# Mutating a nanobody against a bacterial SRPBCC family protein

Our target is an SRPBCC family protein from bacteria.

Here is its sequence: MRRYIHETVVSTPPESLFRAITELTHWPRWDPELESIEHDGALAPGTRFFLTPRGGPRVRMSIEKAEAPSCFSDLSHLPLATLRTVHEFHPVPGGGTRVRLTLEVFGPLGFLWDRLLVRKQAAGAEAQTRAFVRHVEQRS

And here is our starting nanobody, numbered sequentially rather than by an antibody scheme: EVQLVESGGGQVETGGSLRLSCQASGSLSSFAAMAWFRQRPGKEREFVAMIMISDGYTTYGSSVKGRFTISRDNAKSTVYLQMNSLKPEDTAVYYCWALRGLRGSWGQGTQVTVSS

Here is the predicted structure of the unmutated complex.
């Protein structure tokens, strides 16, 4: 298993961040690497959805956990591997929210997908998180 | 469409050697990686060896490291598994696997039987 963690503190409340991350069909509005999301609105664990990256084939996804307002976790189903992506939103003393992104890749060929994909995603985590938070704040 | 054809399986005595071949349809350069897996009697398929096509990087399962070698011949669109110092526990059906984009494809498998 390979794991990457990125954290930052923002002024946006956890409830606003959670609402935005669970609006799955809106992800392409703040993530320029995504073309579309196909999702029926359900958030129960095990709910399946599809993610189409720009220029890429459609990826099978599922929701692992959606616990308002603090945690959303999804699974990307790759050939012989799984990528878990966890967003956590926790209040900090003095106001603000700690946003934690965790990327974990596992399965028989997890090391392959780490080399092909996940390392690059992890390296871009700060920029992606800033774009996400800006999107949430600009909607209000 | 990807087609993978394994060959080279058979029976061999403990301590012997075999070389498996996996011929792919089309050029190897179209794949990100190719790998060998095996399924021992009563067990799940397990990773044996992998080669990254672009740079030749290889990795091995712990039970075969030092005894097995994965290699390729681009001109023949073929990946090989050289199996030396074979043991009865290496008895399995060996499967070739290849990755193109997000699509993984399996071969039909070839039986390797190692007798004591």
């Amino acid at each position: 298993m390979r794991r990457y963690i990125h954290e930052t503190v923002v002024s946006t409340p956890p409830e606003s961040l959670f609402r935005a991350i669970t609006e799955l069909t809106h992800w392409p509005r703040w993530d320029p690497e995504l073309e579309s999301i196909e999702h029926d609105g359900a958030l129960a664990p095990g709910t399946r959805f599809f993610l189409t990256p720009r220029g890429g084939p459609r990826v099978r996804m599922s929701i692992e956990k959606a616990e308002a307002p603090s945690c959303f976790s999804d699974l990307s189903h790759l050939p012989l591997a799984t990528l878990r992506t966890v967003h956590e939103f926790h209040p900090v003393p003095g106001g603000g929210t700690r946003v934690r992104l965790t990327l974990e890749v596992f399965g028989p060929l997890g090391f392959l997908w780490d080399r092909l994909l996940v390392r690059k995603q992890a390296a871009g985590a700060e920029a992606q998180t800033r774009a996400f938070v800006r999107h949430v704040e600009q909607r209000s | 469409e990807v087609q993978l054809v394994e060959s080279g399986g058979g029976q061999v005595e403990t301590g012997g050697s075999l070389r498996l071949s996996c011929q792919a349809s089309g050029s190897l350069s179209s794949f990100a990686a190719m790998a060998w897996f095996r399924q021992r009697p009563g067990k799940e398929r397990e990773f044996v060896a992998m080669i990254m096509i672009s740079d030749g990087y290889t990795t091995y399962g712990s039970s075969v490291k030092g005894r097995f070698t994965i290699s390729r011949d681009n001109a023949k669109s073929t990946v090989y598994l050289q199996m030396n110092s074979l043991k009865p526990e290496d008895t399995a059906v060996y499967y070739c696997w290849a990755l193109r984009g997000l699509r993984g494809s399996w071969g039909q498998g070839t039986q390797v039987t190692v007798s004591s």

Every structure and outcome we discuss comes from computer prediction, not from a measurement at the bench.

## Step 1

We begin with leucine in place of the binder's Tyr57, threonine in place of Leu102 and lysine in place of Arg103. Tyr57, in CDR2, rests against target Arg115. In CDR3, Leu102 meets target Pro57 and Trp113, while Arg103 grazes target Pro79.

Computed binding goes down sharply, so the starting design remains the current lead. No reliable pose emerges, though one guess is that small, polar threonine covers those two rings poorly.

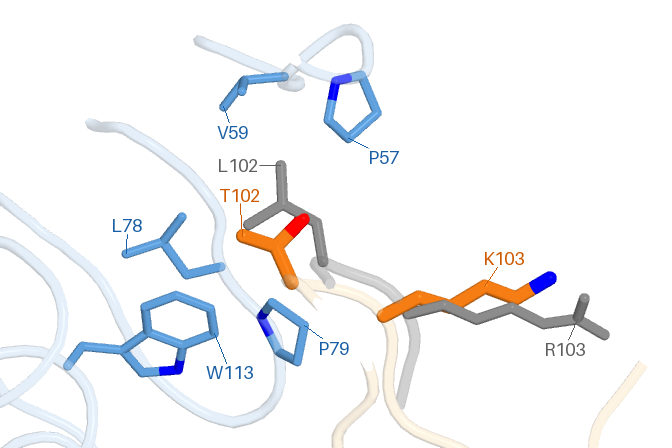
Threonine in place of Leu102 and lysine in place of Arg103, overlaid on the earlier pose, with old side chains gray, new ones orange and target residues, including Pro57, Pro79 and Trp113, blue. Only one of the repeated predictions is pictured each time, with dashes for its possible hydrogen bonds; some don't hold up in repeat predictions, and the text doesn't count them.

## Step 2

Next come isoleucine in place of Met50, aspartate in place of Tyr57 and phenylalanine in place of Trp97. Met50, in CDR2, touches target Phe111 and Leu112, and Tyr57 meets target Arg115. Trp97, in CDR3, spans target Pro79, Leu80, Leu109 and Leu112.

Predicted affinity is much lower. Ile50 keeps the methionine's partners and Asp57 forms a salt bridge with Arg115, but Phe97 loses Pro79 and Leu112. The smaller ring may leave a gap, even though binder Leu99 now reaches Leu112.

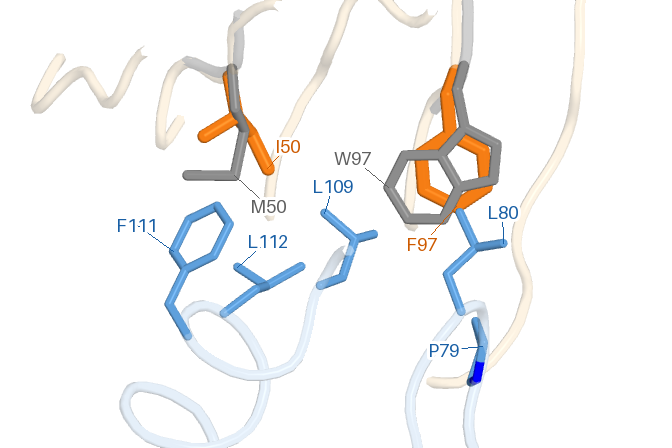
Phenylalanine in place of Trp97 and isoleucine in place of Met50, with target Pro79, Leu80, Leu109, Phe111 and Leu112.

## Step 3

Now take asparagine in place of Tyr57, beside target Arg115, and isoleucine in place of Leu102, against target Pro57 and Trp113.

The pair is predicted to diminish binding greatly. Ile102 keeps the same partners, but Asn57 hardly reaches Arg115, and binder Leu99 loses target Pro79. Thinner contact in both loops could be the cost.

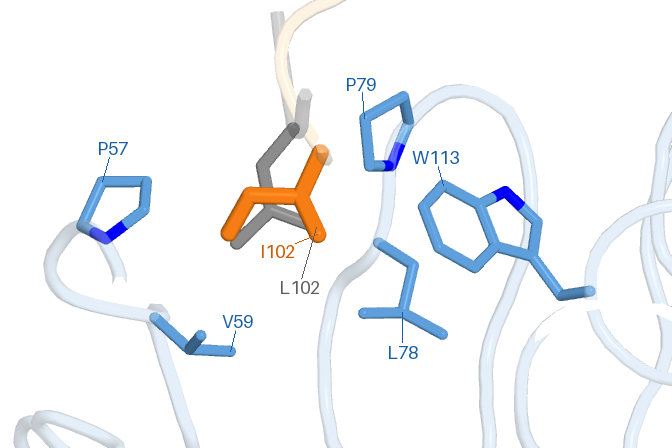
Isoleucine in place of Leu102, near target Pro57, Pro79 and Trp113.

## Step 4

Here we have methionine in place of Ala33, a CDR1 residue touching target Leu112, and isoleucine in place of Thr59, a CDR2 residue touching target Phe111.

Computed binding drops a long way, and the complex cannot be modelled with confidence. Both mutations offer greasy side chains to greasy partners, but methionine may simply lack room where alanine fits.

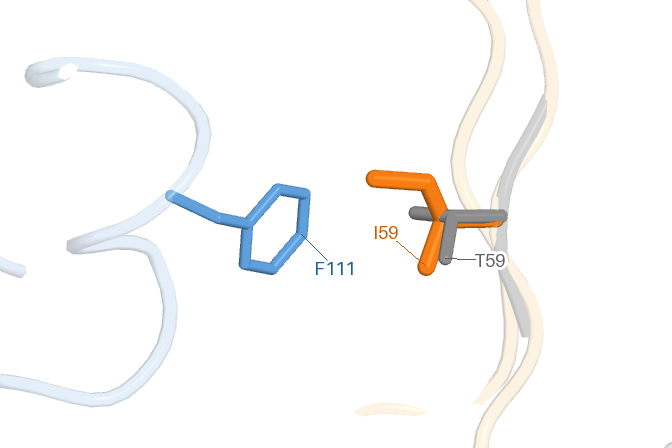
Isoleucine in place of Thr59, overlaid on the earlier pose beside target Phe111.

## Step 5

This step puts phenylalanine in place of both Met50 and Leu102, and glutamine in place of Tyr57. On the target, Met50 covers Phe111 and Leu112, Leu102 covers Pro57 and Trp113, and Tyr57 leans on Arg115.

Predicted affinity is far lower. Yet Phe50 keeps its neighbours, Gln57 hydrogen-bonds to Arg115, and Phe102 adds target Val59 and Leu78. These contacts do not explain the loss.

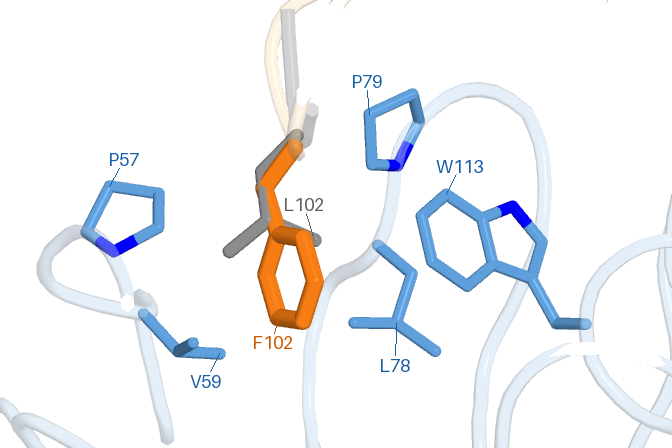
Phenylalanine in place of Leu102, with target Pro57, Val59, Leu78 and Trp113.

## Step 6

Consider lysine in place of Tyr57, tyrosine in place of Leu102 and leucine in place of Gly104. Tyr57 contacts target Arg115, Leu102 contacts target Pro57 and Trp113, and Gly104, in CDR3, just brushes target Pro79.

Computed binding goes down steeply, with no trustworthy pose to inspect. Lysine might repel the positive arginine, and the bulkier CDR3 residues might distort their loop.

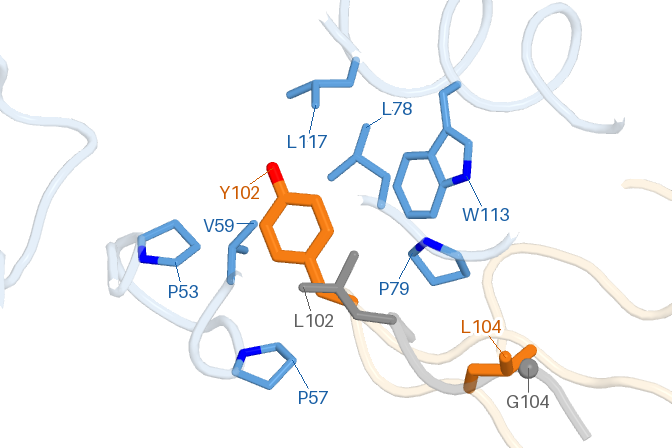
Tyrosine in place of Leu102 and leucine in place of Gly104, near target Pro57, Pro79 and Trp113.

## Step 7

What about aspartate in place of Met50 and glutamine in place of Met52? Both CDR2 methionines touch target Leu112, with Met50 also on target Phe111 and Met52 on target Leu116.

Predicted affinity is essentially unchanged, and we keep the starting design. Asp50 only skims target Leu109 and Leu112, and binder Trp97 loses Leu112. Gln52, however, stays against Leu116 and hydrogen-bonds to target Arg115, which may offset the lost packing.

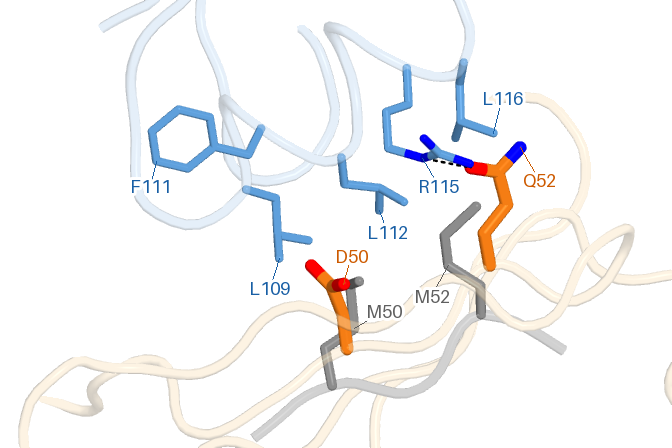
Glutamine in place of Met52 and aspartate in place of Met50, with target Leu109, Phe111, Leu112, Arg115 and Leu116.

## Step 8

We move to serine in place of both Ala32 and Leu102, with tyrosine in place of Trp97. Ala32, in CDR1, grazes target Leu116, and Leu102 meets target Pro57 and Trp113. Trp97 lies across target Pro79 and the leucine cluster of Leu80, Leu109 and Leu112.

These mutations are predicted to diminish binding severely, and the pose is uncertain. Each puts a hydroxyl near a nonpolar surface, where shedding water would probably bring little return.

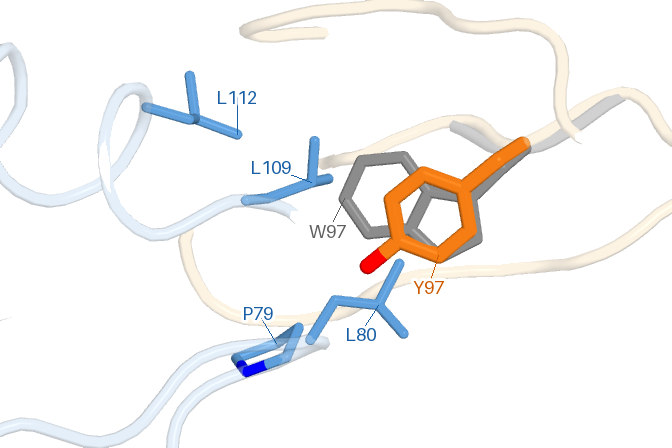
Tyrosine in place of Trp97, overlaid on the earlier pose with target Pro79, Leu80, Leu109 and Leu112.

## Step 9

Now we have alanine in place of Trp97, over target Pro79 and the leucine cluster, and tryptophan in place of Leu102, by target Pro57 and Trp113.

Computed binding falls heavily, without a dependable pose. Alanine presumably leaves the cluster uncovered, and a large ring elsewhere in the loop apparently cannot compensate.

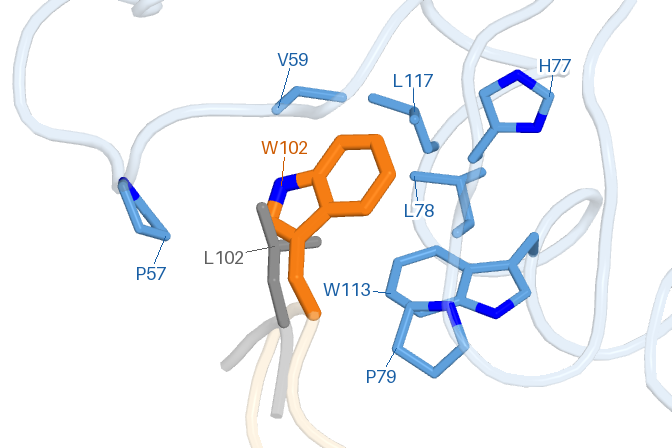
Tryptophan in place of Leu102, overlaid on the earlier pose near target Pro57, Val59, Leu78 and Trp113.

## Step 10

Take isoleucine in place of both Ala32 and Leu102, plus valine in place of Thr59. On the target, Ala32 scarcely reaches Leu116, Thr59 touches Phe111, and Leu102 touches Pro57 and Trp113.

Predicted affinity is lower. Ile32 now settles against Leu116 and the other positions keep their partners, so the contacts give no clear reason. As in step 3, isoleucine's branching near the backbone may suit position 102 poorly.

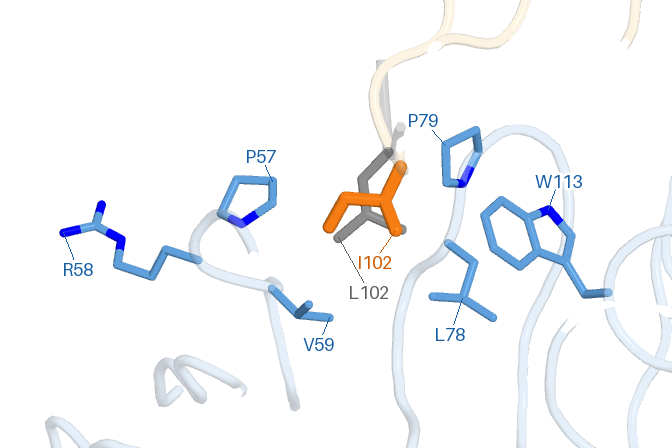
Isoleucine in place of Leu102, with target Pro57, Arg58, Val59 and Trp113.

## Step 11

This time it is isoleucine in place of both Ala32 and Gly104, and asparagine in place of Met50. Ala32 and Gly104 lightly touch target Leu116 and Pro79, respectively, while Met50 sits on target Phe111 and Leu112.

Computed binding goes far down, and no convincing pose is found. Since position 50 accepts a polar residue in step 7, the added bulk at 32 or 104 is a reasonable suspect.

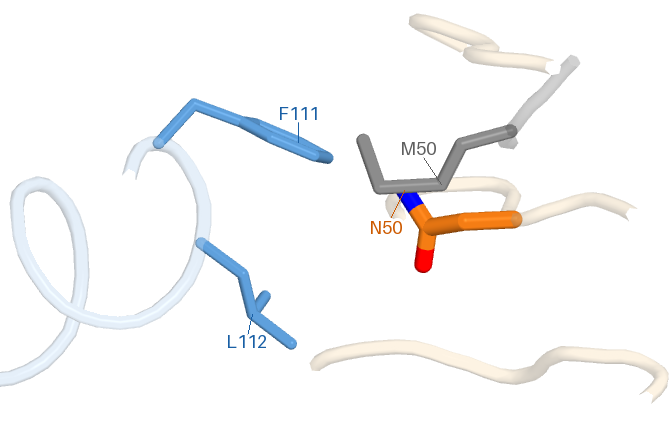
Asparagine in place of Met50, beside target Phe111 and Leu112.

## Step 12

Next are serine in place of Tyr57, lysine in place of Thr59 and aspartate in place of Gly104. Tyr57 leans on target Arg115, Thr59 meets target Phe111, and Gly104 brushes target Pro79.

The combination is predicted to boost binding, and it becomes the current lead. Ser57 hydrogen-bonds to Arg115, Lys59 lies against Phe111, and Asp104 makes fuller contact with Pro79. Notice that charged residues can pack through their carbon atoms. The hydrogen bond and added packing may both help, but we cannot separate them. All three mutations carry forward.

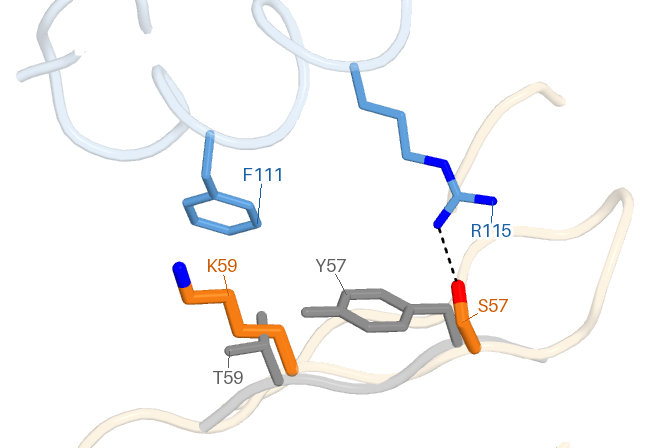
Lysine in place of Thr59 and serine in place of Tyr57, with target Phe111 and Arg115.

## Step 13

On that background come tryptophan in place of Met52, leucine in place of Trp97 and phenylalanine in place of Leu102. In the current lead, Met52 touches target Leu112 and Arg115, Trp97 covers the leucine cluster, and Leu102 meets target Pro57 and Trp113.

Predicted affinity is much lower, and the pose is unreliable. Another large loss accompanies the removal of Trp97, suggesting that hydrophobicity alone cannot replace its broad ring.

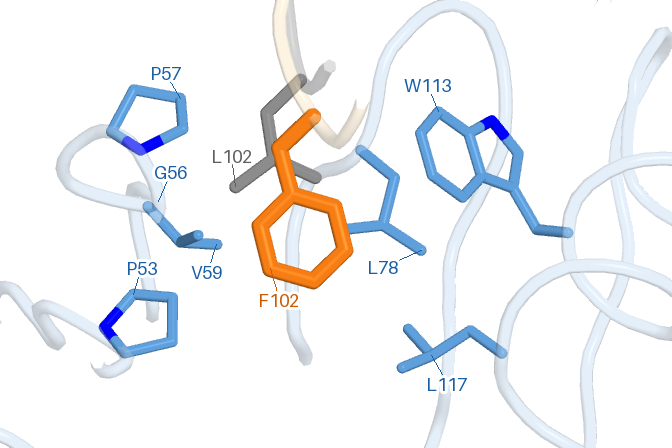
Phenylalanine in place of Leu102, near target Pro53, Pro57, Val59, Leu78 and Trp113.

## Step 14

Now consider arginine in place of Gly101 and phenylalanine in place of Leu102. In CDR3, Gly101 only grazes target Trp113, while Leu102 rests on that residue and target Pro57.

Computed binding goes up, and both mutations join the current lead. Arg101 hydrogen-bonds to the backbone of target Arg54 and Gly56. Phe102 keeps the leucine's partners and adds target Pro53, Val59 and Leu78, while binder Arg103 gains a hydrogen bond to the backbone of target Arg58.

The ring plausibly fills a hydrophobic hollow while the arginines secure the adjoining target loop. But remember that Phe102 also appears in the losses of steps 5 and 13, so its company matters.

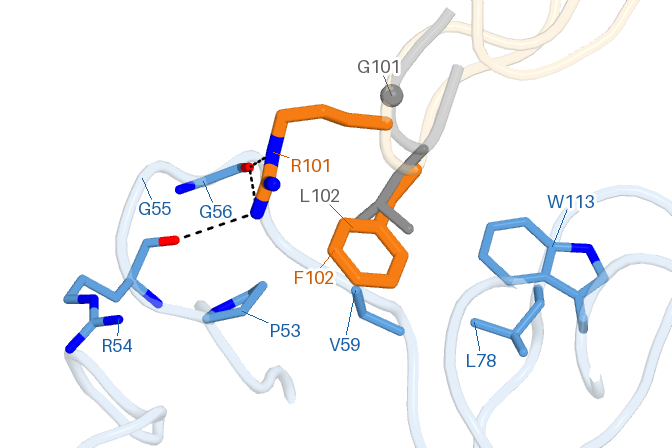
Phenylalanine in place of Leu102 and arginine in place of Gly101, with target Pro53, Arg54, Gly56, Val59, Leu78 and Trp113.

## Step 15

Here we put serine in place of both Asp55 and Arg101, and proline in place of Phe102. Asp55, in CDR2, forms a salt bridge with target Arg115. Arg101 holds the target backbone at Arg54 and Gly56, and Phe102 occupies the neighbouring hollow.

This is predicted to diminish binding drastically. Ser55 hardly touches Arg115, Ser101 has no stable partner, and Pro102 retains only target Pro57. Elsewhere in the binder, Ser57 loses its hydrogen bond, and Leu99 and Arg103 come away from target Pro79 and Pro57, respectively. Shorter side chains, and perhaps proline's constrained backbone, seem to loosen both loops.

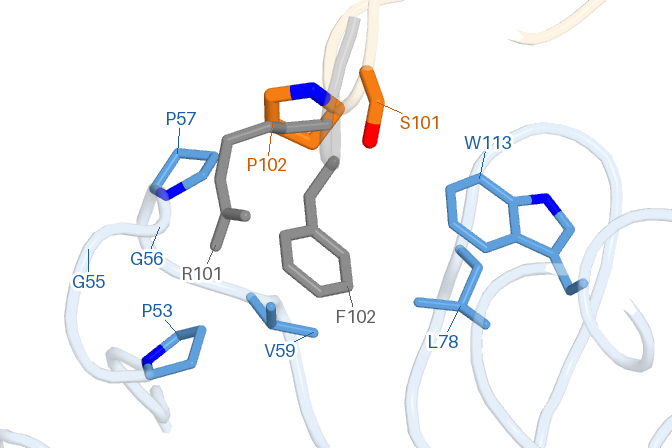
Proline in place of Phe102 and serine in place of Arg101, near target Pro53, Gly56, Pro57 and Trp113.

## Step 16

We turn to aspartate in place of Ser57, phenylalanine in place of Trp97 and proline in place of Arg101. On the target, the old residues engage Arg115, the leucine cluster, and the backbone of Arg54 and Gly56, respectively.

Computed binding plunges, leaving no credible pose. Proline cannot donate arginine's hydrogen bonds, and phenylalanine offers less surface than tryptophan, so either could contribute.

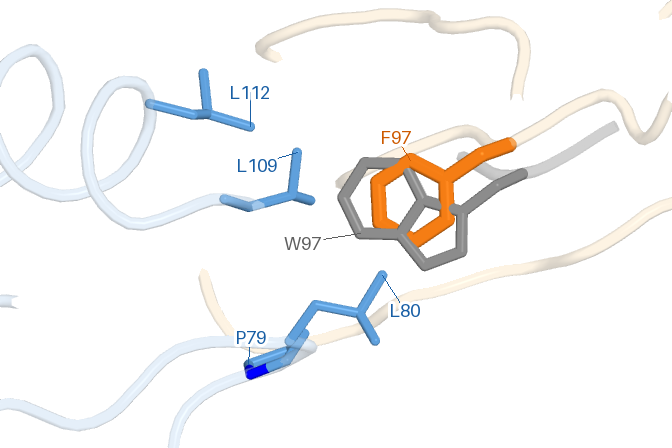
Phenylalanine in place of Trp97, with target Pro79, Leu80, Leu109 and Leu112.

## Step 17

What happens with leucine in place of Asp55 and glutamine in place of Arg101? The aspartate pairs with target Arg115, and the arginine bonds to the backbone of target Arg54 and Gly56.

Predicted affinity is lower. Leu55 only skims Arg115, and Gln101 rests on target Pro57 without those backbone bonds. Binder Ser57 and Arg103 lose their hydrogen bonds too, so the likely cost is a weakened polar network at both sites.

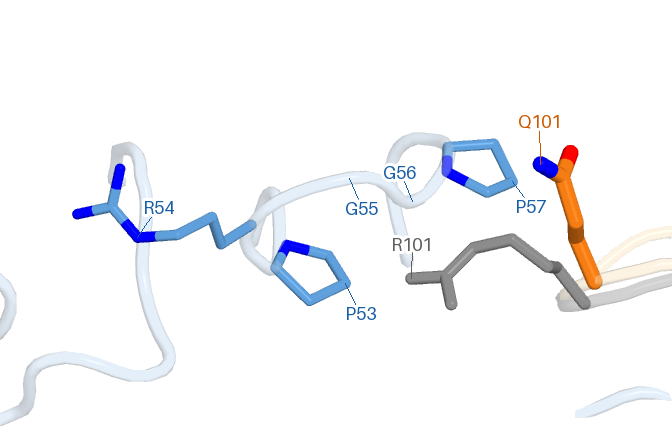
Glutamine in place of Arg101, beside the target loop from Pro53 to Pro57.

## Step 18

Now take arginine in place of Asp55, aspartate in place of Ser57 and serine in place of Asp104. Asp55 and Ser57 hold target Arg115 through a salt bridge and a hydrogen bond, while Asp104 touches target Pro79.

Computed binding holds about level, and the current lead stays. Arg55 brings a like charge close to Arg115, but Asp57 takes over the salt bridge, which may compensate. Ser104 still contacts Pro79, suggesting that this contact needs no charge.

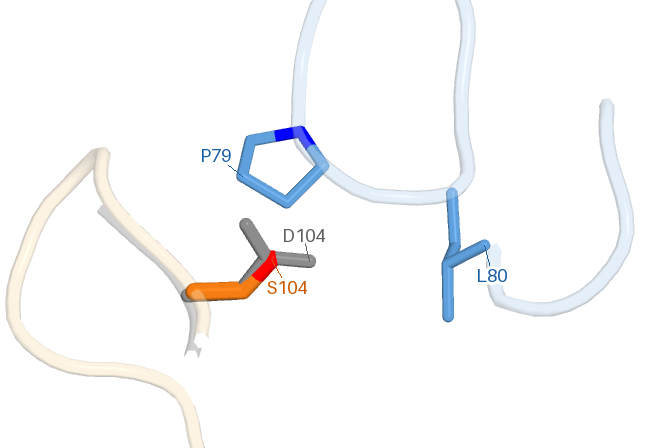
Serine in place of Asp104, with target Pro79 and Leu80.

## What this target wants from a binder

Our best design comes from step 14, with predicted affinity far higher than at the start and a confidently modelled interface. It carries Ser57, Lys59, Arg101, Phe102 and Asp104.

Here is its sequence: EVQLVESGGGQVETGGSLRLSCQASGSLSSFAAMAWFRQRPGKEREFVAMIMISDGSTKYGSSVKGRFTISRDNAKSTVYLQMNSLKPEDTAVYYCWALRRFRDSWGQGTQVTVSS

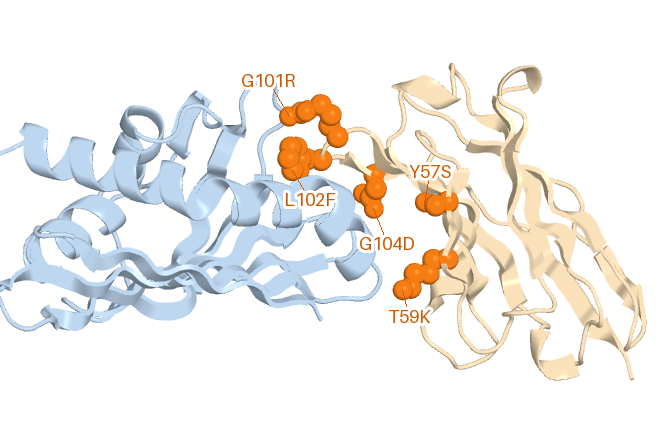
The whole final complex, with the target pale blue, the binder pale orange and the side chains that differ from the start as orange spheres.

First, the predictions favor broad hydrophobic cover over target Leu80, Leu109, Phe111 and Leu112. The binder supplies it through Trp97, Ala33 and Met50, along with framework residues Phe37, Phe47 and Trp106. Every variant lacking Trp97 has far lower computed binding, although each carries other mutations too.

Second, they favor a CDR3 that combines packing with backbone hydrogen bonds: phenylalanine at 102, flanked by arginines that reach the target's loop, with Leu99 and a small side chain at 104 against target Pro79.

Third, they favor an acidic partner in CDR2 for target Arg115. Binder Asp55 supported by Ser57 serves, and an acid at 57 appears able to stand in. Nearby, Lys59 can lie along target Phe111.

As for what to avoid, the predictions argue against shrinking binder position 97, putting small polar residues, isoleucine or proline at 102, and giving up the polar contacts at 55 and 101 together. Bulky hydrophobic residues at 33 or 104 also look unfavorable. Because the mutations always arrive in groups, each of these preferences remains an inference.